The surface this binder covers is a patch of leucines and valines, spread over helix, strand and loop, with polar and acidic side chains around its rim. It belongs to an AsnC family transcriptional regulator from Gammaproteobacteria.

Here is the target: MINAQDEKLLSLLRTNARASISDLARALDLSRSTVQSRMQKLEESGVIKGYSVEYGDAYLSSMVSAHVSIKVKQKLTTKTNIELKHIDAITDLYAISGEFDLIAVVQAQNLEKLSHLLDDIGNLDGVERTNSSVILETKFKR

And here is our starting minibinder, 82 residues long: SKKKKIERKGKKIAKALVKFAKKNGIKVPEVDLPKFDIYNPEDKEAFKKIILAVFDWARKNGYDKEGFKLLDEAKKLVQLAQ

Here is the predicted structure of the unmutated complex.
């Protein structure tokens, strides 16, 4: 269970993941060794899975993404899931309810490459049909 | 200024997309090109619809290389003009 001091440490890291141990210790009124020990415990327990970067608009403007709804042919679901898993540009694959069976999140360097990926997905033997929603603008991400 | 660069490039690309669409019989929303402003919300939405129409056409018509190059420039502008 995470206590109030651990929550404050996590909040400080969320604001600035590059905060030094000394800065964190000062903000928490703890010793440097205590902060380091708590961080290690949070990492080892999996509360902190890792650290990542947020990309700026200039970098994101060079990438394109799409959400692809996929209808799979009867009896080919397992084969199709395996084939889709081998397409590295698919970052996420979900089983969904409704008219379609799957939704894939696809990322590419440009629209031409995205178009080829969409065609590759649609041409899989187990794929009955697709509906692609190309992301033209990211309004925000949380 | 960066905003003025994006405004000028937006008008240039919008004209190029509409010209490309007319040349190839692609149905697109009407845009008042002399007054086009990528920062105007209605113009931006029309621009996105033009991008999608051209994209769908280019995929079905032999992956027209000049069309995709123009589309990539247009998509970048949509993201930059927030």
């Amino acid at each position: 269970m995470i206590n109030a001091q651990d929550e404050k440490l996590l909040s400080l890291l969320r604001t600035n993941a590059r905060a030094s141990i000394s800065d964190l210790a000062r903000a928490l009124d703890l010793s440097r060794s205590t902060v380091q020990s708590r961080m290690q415990k949070l990492e080892e327990s999996g509360v902190i899975k890792g650290y990542s970067v947020e990309y700026g608009d200039a970098y994101l403007s060079s990438m394109v993404s799409a959400h692809v709804s996929i209808k799979v042919k009867q009896k080919l679901t397992t084969k199709t899931n395996i084939e889709l898993k081998h397409i590295d540009a698919i970052t996420d694959l979900y089983a969904i309810s409704g008219e379609f069976d799957l939704i894939a999140v696809v990322q590419a360097q440009n629209l031409e490459k995205l178009s080829h990926l969409l065609d590759d997905i649609g041409n899989l033997d187990g794929v009955e049909r697709t509906n692609s929603s190309v992301i033209l603008e990211t309004k925000f991400k949380r | 200024s960066k905003k003025k660069k994006i405004e000028r490039k937006g008008k240039k690309i919008a004209k190029a997309l509409v010209k490309f669409a007319k040349k190839n019989g692609i149905k697109v929303p009407e845009v008042d090109l002399p007054k086009f402003d990528i920062y105007n919300p209605e113009d931006k939405e029309a621009f996105k619809k033009i991008i999608l129409a051209v994209f769908d056409w280019a995929r079905k018509n032999g992956y027209d290389k000049e069309g995709f190059k123009l589309l990539d420039e247009a998509k970048k502008l949509v993201q930059l003009a927030q």

The binder meets the target mainly through its second and third helices. Each candidate makes substitutions in the best binder so far, which we call the parent. Every structure and every change in binding comes from computation, not measurement.

## Candidate 1

We begin in helix 3 with K75L. Lys75 lies against target Val64 and Leu136 and hydrogen-bonds to the Met63 backbone. The modelled interface holds level, so the parent stays. Leucine adds target Leu111 but gives up the hydrogen bond, and binder Gln79 loses its bond to target Thr138. Gains and losses may cancel.

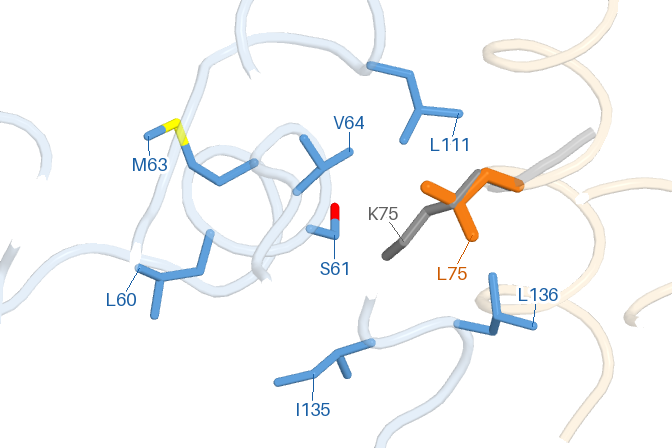
K75L, with the old side chain gray, the new one orange, and target residues including Met63, Val64, Leu111 and Leu136 blue. Only one of the repeated predictions is pictured each time, with dashes for its possible hydrogen bonds; the text counts only contacts that most of the models share.

## Candidate 2

Next come E45L, K48Q and I51W in helix 2. Lys48 touches target Leu136 and forms a salt bridge with Glu137, while Glu45 and Ile51 only graze target Lys139 and Leu136, respectively. The modelled interface deteriorates. Tryptophan reaches target Leu111, Val134 and Leu136, but glutamine cannot keep the salt bridge, and neighboring contacts slip, which may outweigh the added packing.

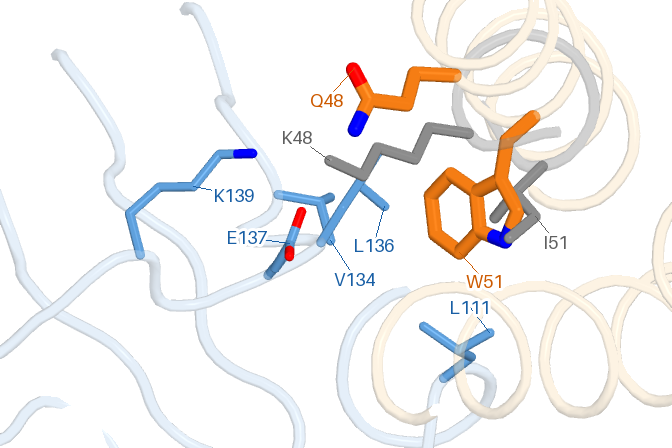
K48Q and I51W near target Leu111, Val134, Leu136 and Glu137.

## Candidate 3

Now take L52N, D72A and V78A. Leu52 rests on target Leu136, Val78 rests on target Glu137, and Asp72 hydrogen-bonds to the target's Leu111 backbone. Here the modelled interface deteriorates sharply, and no reliable pose emerges. Removing packing and a backbone bond together may be too much.

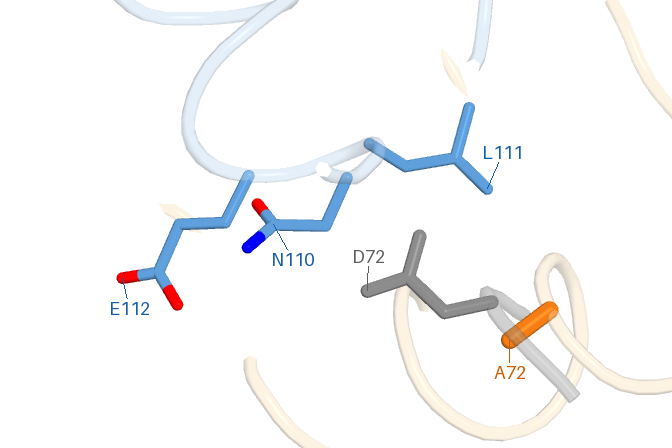
D72A beside target Asn110, Leu111 and Glu112.

## Candidate 4

This candidate combines K44H, R59Y and F68H. Lys44 and Arg59 form salt bridges with target Glu137 and Asp119, respectively, and Phe68 covers target Leu111, Glu112 and Ser115. We see a large deterioration in the modelled interface. The binder's placement is uncertain, so the loss of those positive charges is only a plausible cause.

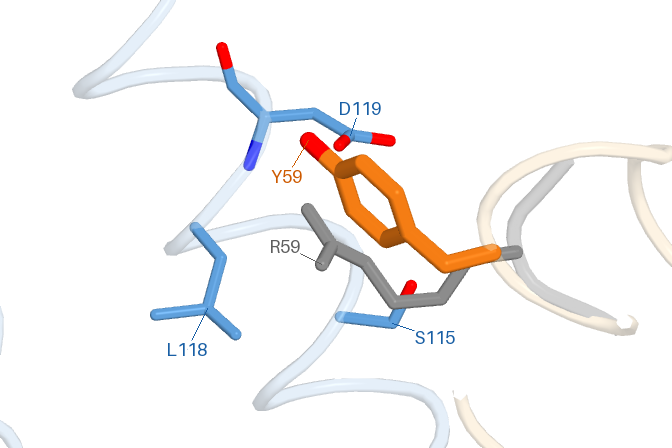
R59Y, overlaid on the parent's pose, with target Ser115, Leu118 and Asp119.

## Candidate 5

What about K44F, L52D and K65E? The lysines pair with target Glu137 and Glu112, and Leu52 touches target Leu136. The modelled interface deteriorates, leaving no trustworthy pose. A more negative binder probably suits the acidic rim poorly.

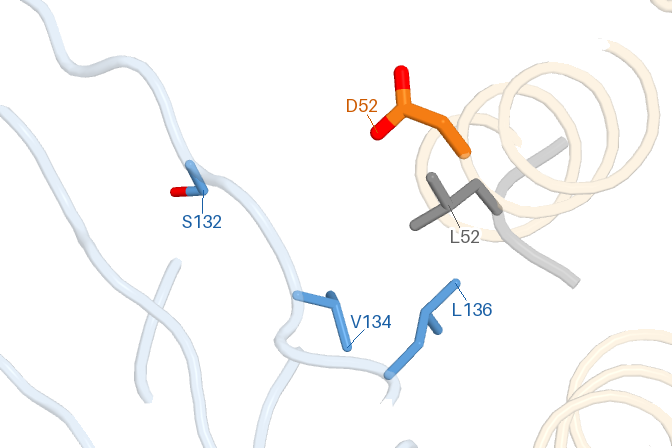
L52D near target Ser132, Val134 and Leu136.

## Candidate 6

We turn to Y63N, F68L and L71A. Tyr63, in the loop before helix 3, touches target Ser115 and His116 and hydrogen-bonds to Asp119. Phe68 sits over target Leu111, Glu112 and Ser115, and Leu71 skims target Leu111. The modelled interface improves, and this becomes the parent.

Asn63 hydrogen-bonds to both Ser115 and Asp119 of the target, Leu68 keeps target Glu112 and Ser115, and binder Arg59 gains a bond to the Ser115 backbone. Smaller side chains may fit this target helix better, though no single substitution can claim the credit.

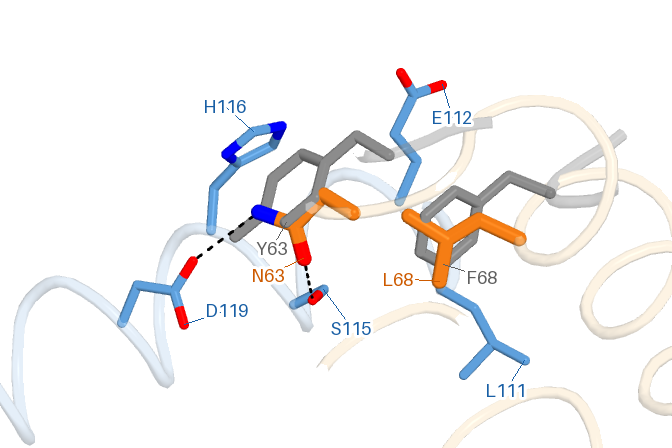
F68L and Y63N with target Leu111, Glu112, Ser115, His116 and Asp119.

## Candidate 7

R59N changes the helix 2 arginine that bonds to target Ser115, lies against Leu118 and pairs with Asp119. The result is a deterioration of the modelled interface. Asparagine hydrogen-bonds to Ser115 and Asp119 but loses the salt bridge and Leu118, suggesting that charge and reach matter here.

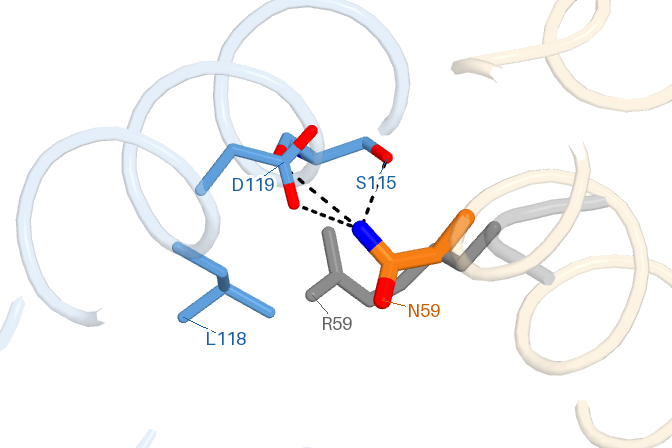
R59N facing target Ser115, Leu118 and Asp119.

## Candidate 8

With K48Y, we replace a lysine that touches target Leu136 and pairs with Glu137, close to the like-charged Lys139. The modelled interface deteriorates. Tyrosine keeps Leu136 and hydrogen-bonds to Glu137, apparently a poor exchange for the charge pair.

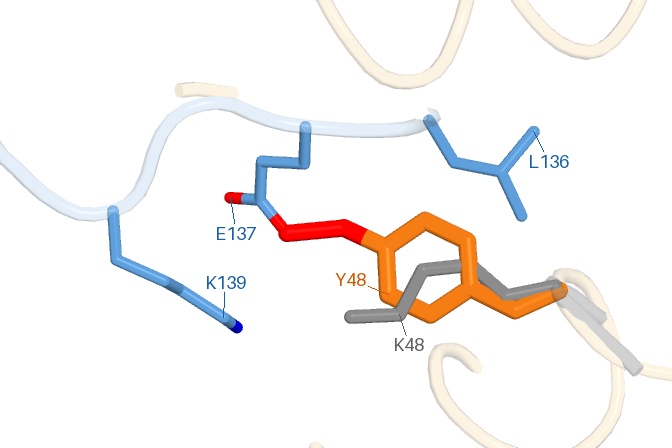
K48Y beside target Leu136, Glu137 and Lys139.

## Candidate 9

Consider L52D, L68T and K76N. Leu52 contacts target Leu136, Leu68 contacts target Glu112 and Ser115, and Lys76 contacts target Ser62. Together they make the modelled interface deteriorate. Asp52 finds no lasting partner, Thr68 trades target Ser115 for Leu111, and Asn76 only brushes target Ser61. Lost packing is a likely cause.

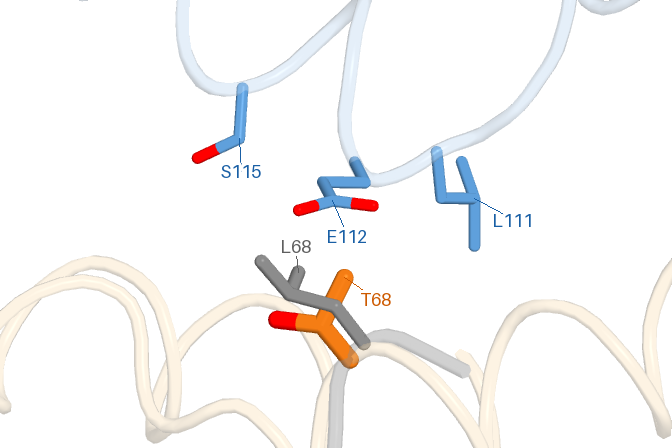
L68T with target Leu111, Glu112 and Ser115.

## Candidate 10

K75L returns on the current parent, where Lys75 lies against target Val64 and Leu136. This time the modelled interface improves, and we carry the leucine forward. It again adds target Leu111, while binder Gln79 moves its backbone hydrogen bond from target Thr138 to Met63.

Why the difference? In this parent the lysine already lacks its bond to Met63, so leucine may gain hydrophobic contact at less cost. A substitution's value can depend on its surroundings.

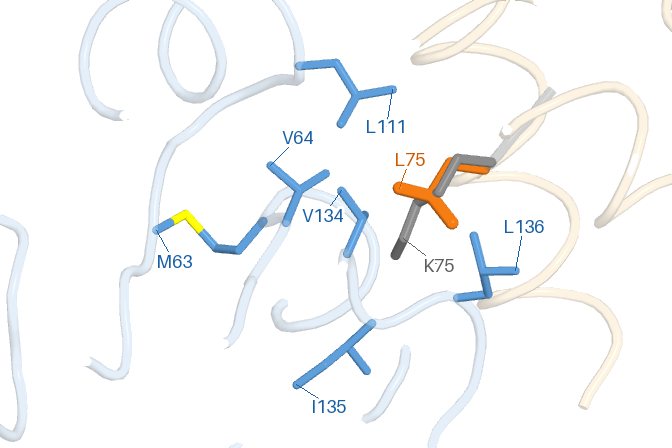
K75L among target Met63, Val64, Leu111 and Leu136.

## Candidate 11

S1G alters the binder's first residue, which has no stable target contact. The modelled interface is essentially unchanged, and we keep the parent. Glycine finds no partner either.

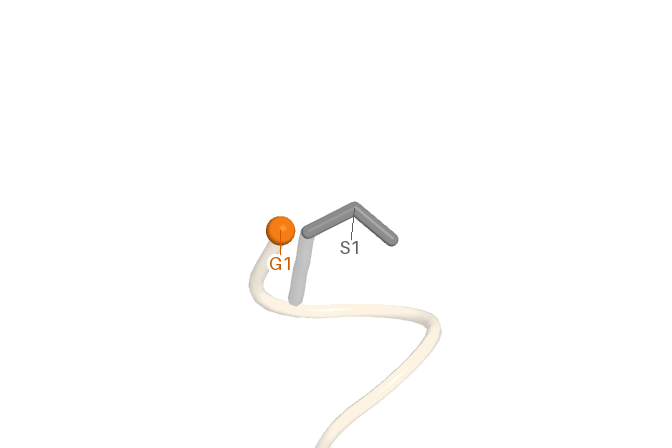
S1G, with no target residue close enough to draw.

## Candidate 12

R8K falls in helix 1, where Arg8 is away from the target. The modelled interface stays level, so the parent stands. Lysine keeps the charge and stays clear too, and a new bond from binder Gln82 to the target's Thr138 backbone brings no evident benefit.

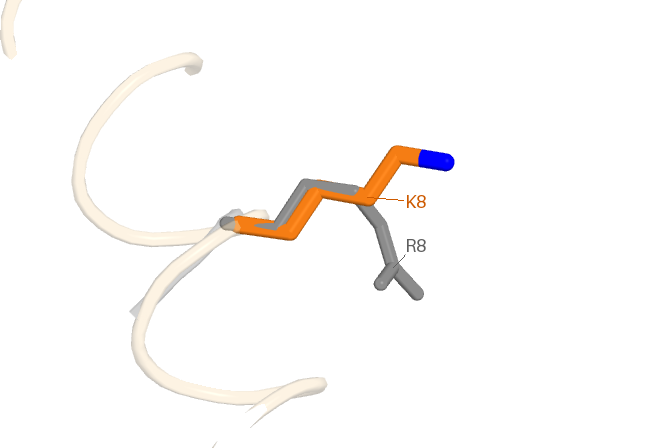
R8K, with no target residue nearby.

## Candidate 13

Now we have I6L, K35E and I51L. Ile6 and Lys35 are off the interface, and Ile51 grazes target Leu136. Little changes in the quality of the modelled interface, and none is kept. Leu51 remains just as marginal, and binder Gln79 loses contacts without apparent cost.

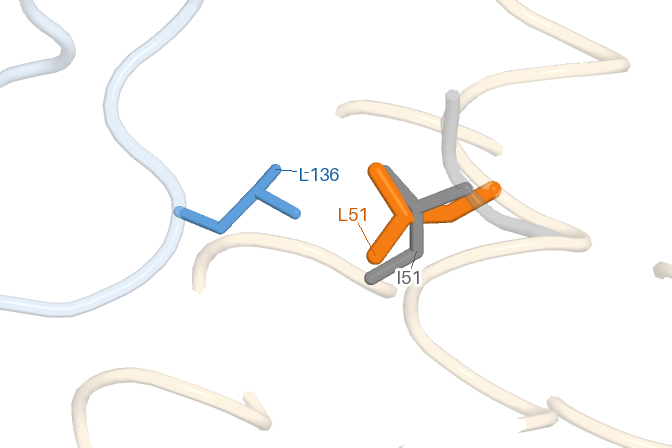
I51L near target Leu136.

## Candidate 14

L68E replaces the helix 3 leucine resting on target Glu112 and Ser115. The modelled interface deteriorates severely. Glutamate gains a hydrogen bond to Ser115, but it also lies against Glu112. Repulsion, along with the cost of partly burying a charge, probably dominates.

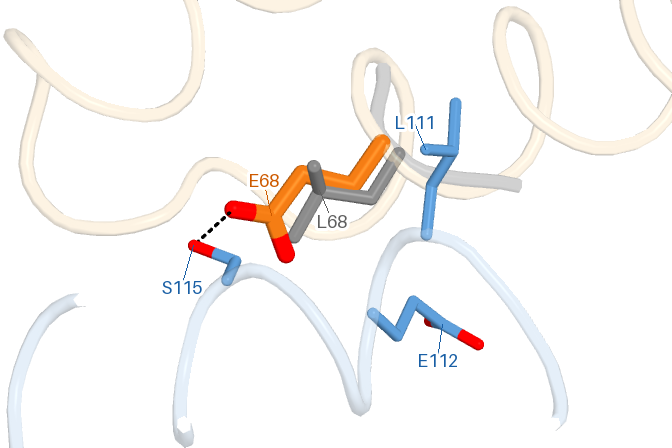
L68E against target Leu111, Glu112 and Ser115.

## Candidate 15

Next are K48L, K76S and Q82N. Lys48 pairs with target Glu137, which binder Gln82 also touches, and Lys76 now hydrogen-bonds to the target backbone at Ser62 and Gln109. The deterioration of the modelled interface is large. Asn82 bonds to target Glu137, but Leu48 has no salt bridge and Ser76 no lasting contact. The missing lysines plausibly explain it.

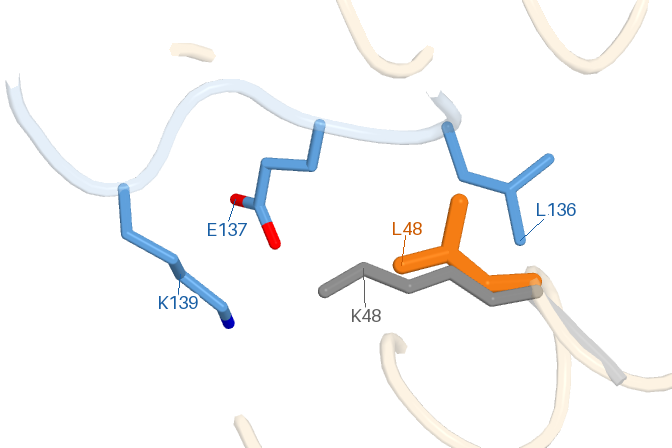
K48L beside target Leu136, Glu137 and Lys139.

## Candidate 16

V78I enlarges a helix 3 valine that now only skims target Leu136 and Glu137. The modelled interface holds steady, and the parent remains. Isoleucine makes the same glancing contact, so its extra carbon seems to add little.

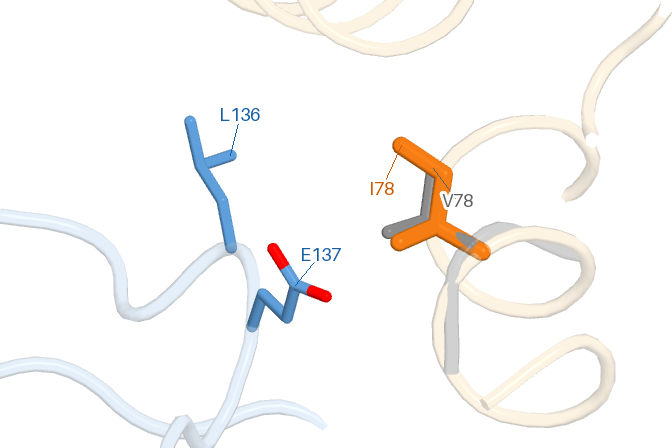
V78I near target Leu136 and Glu137.

## Candidate 17

Here we combine K48W, L75F and L80R. Lys48 pairs with target Glu137, Leu75 sits among target Val64, Leu111 and Leu136, and Leu80 brushes target Ser61. The modelled interface deteriorates. The binder shifts, bringing both aromatic residues onto the target helix around Leu111 and Ser115, and the salt bridges to Glu137 disappear. The bulky rings may not fit the earlier arrangement.

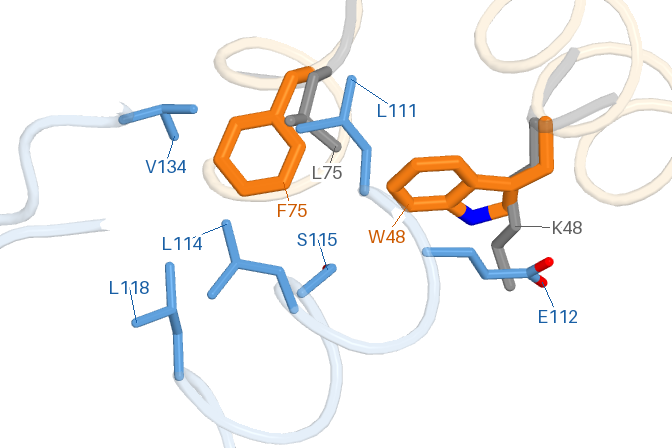
L75F and K48W, with the parent overlaid on the new pose, near target Leu111, Ser115, Leu118 and Val134.

## What the target asks for

The best design is candidate 10, whose modelled interface improves greatly on the start. It carries Y63N, F68L, L71A and K75L: SKKKKIERKGKKIAKALVKFAKKNGIKVPEVDLPKFDIYNPEDKEAFKKIILAVFDWARKNGNDKEGLKLADEALKLVQLAQ

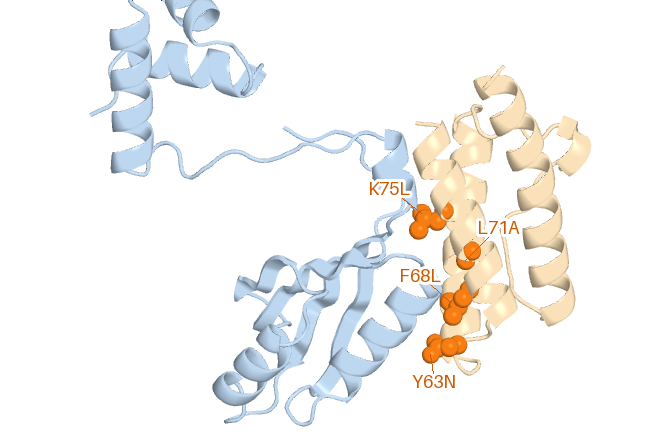
The final complex, with the target pale blue, the binder pale orange and the substituted side chains as orange spheres.

The predictions favor a hydrophobic center, with binder Phe55 on target Leu111 and Val134, and binder Leu75 on target Val64, Leu111 and Leu136. Beside it, they favor the smaller binder residues Asn63, Leu68 and Ala71 as a group.

At the rim, they favor long, positive side chains: Arg59 for target Asp119, and Lys48 for target Glu137. Binder Lys44 also pairs with that glutamate, and binder Asp72, Lys76 and Gln79 hydrogen-bond to the target backbone, though none of these is tested alone.

They argue against an acid at binder position 68, against trading the salt bridges at 48 and 59 for neutral hydrogen bonds and, less certainly, against adding bulky aromatic rings. Conservative substitutions at or beyond the edge of the interface are predicted to do little.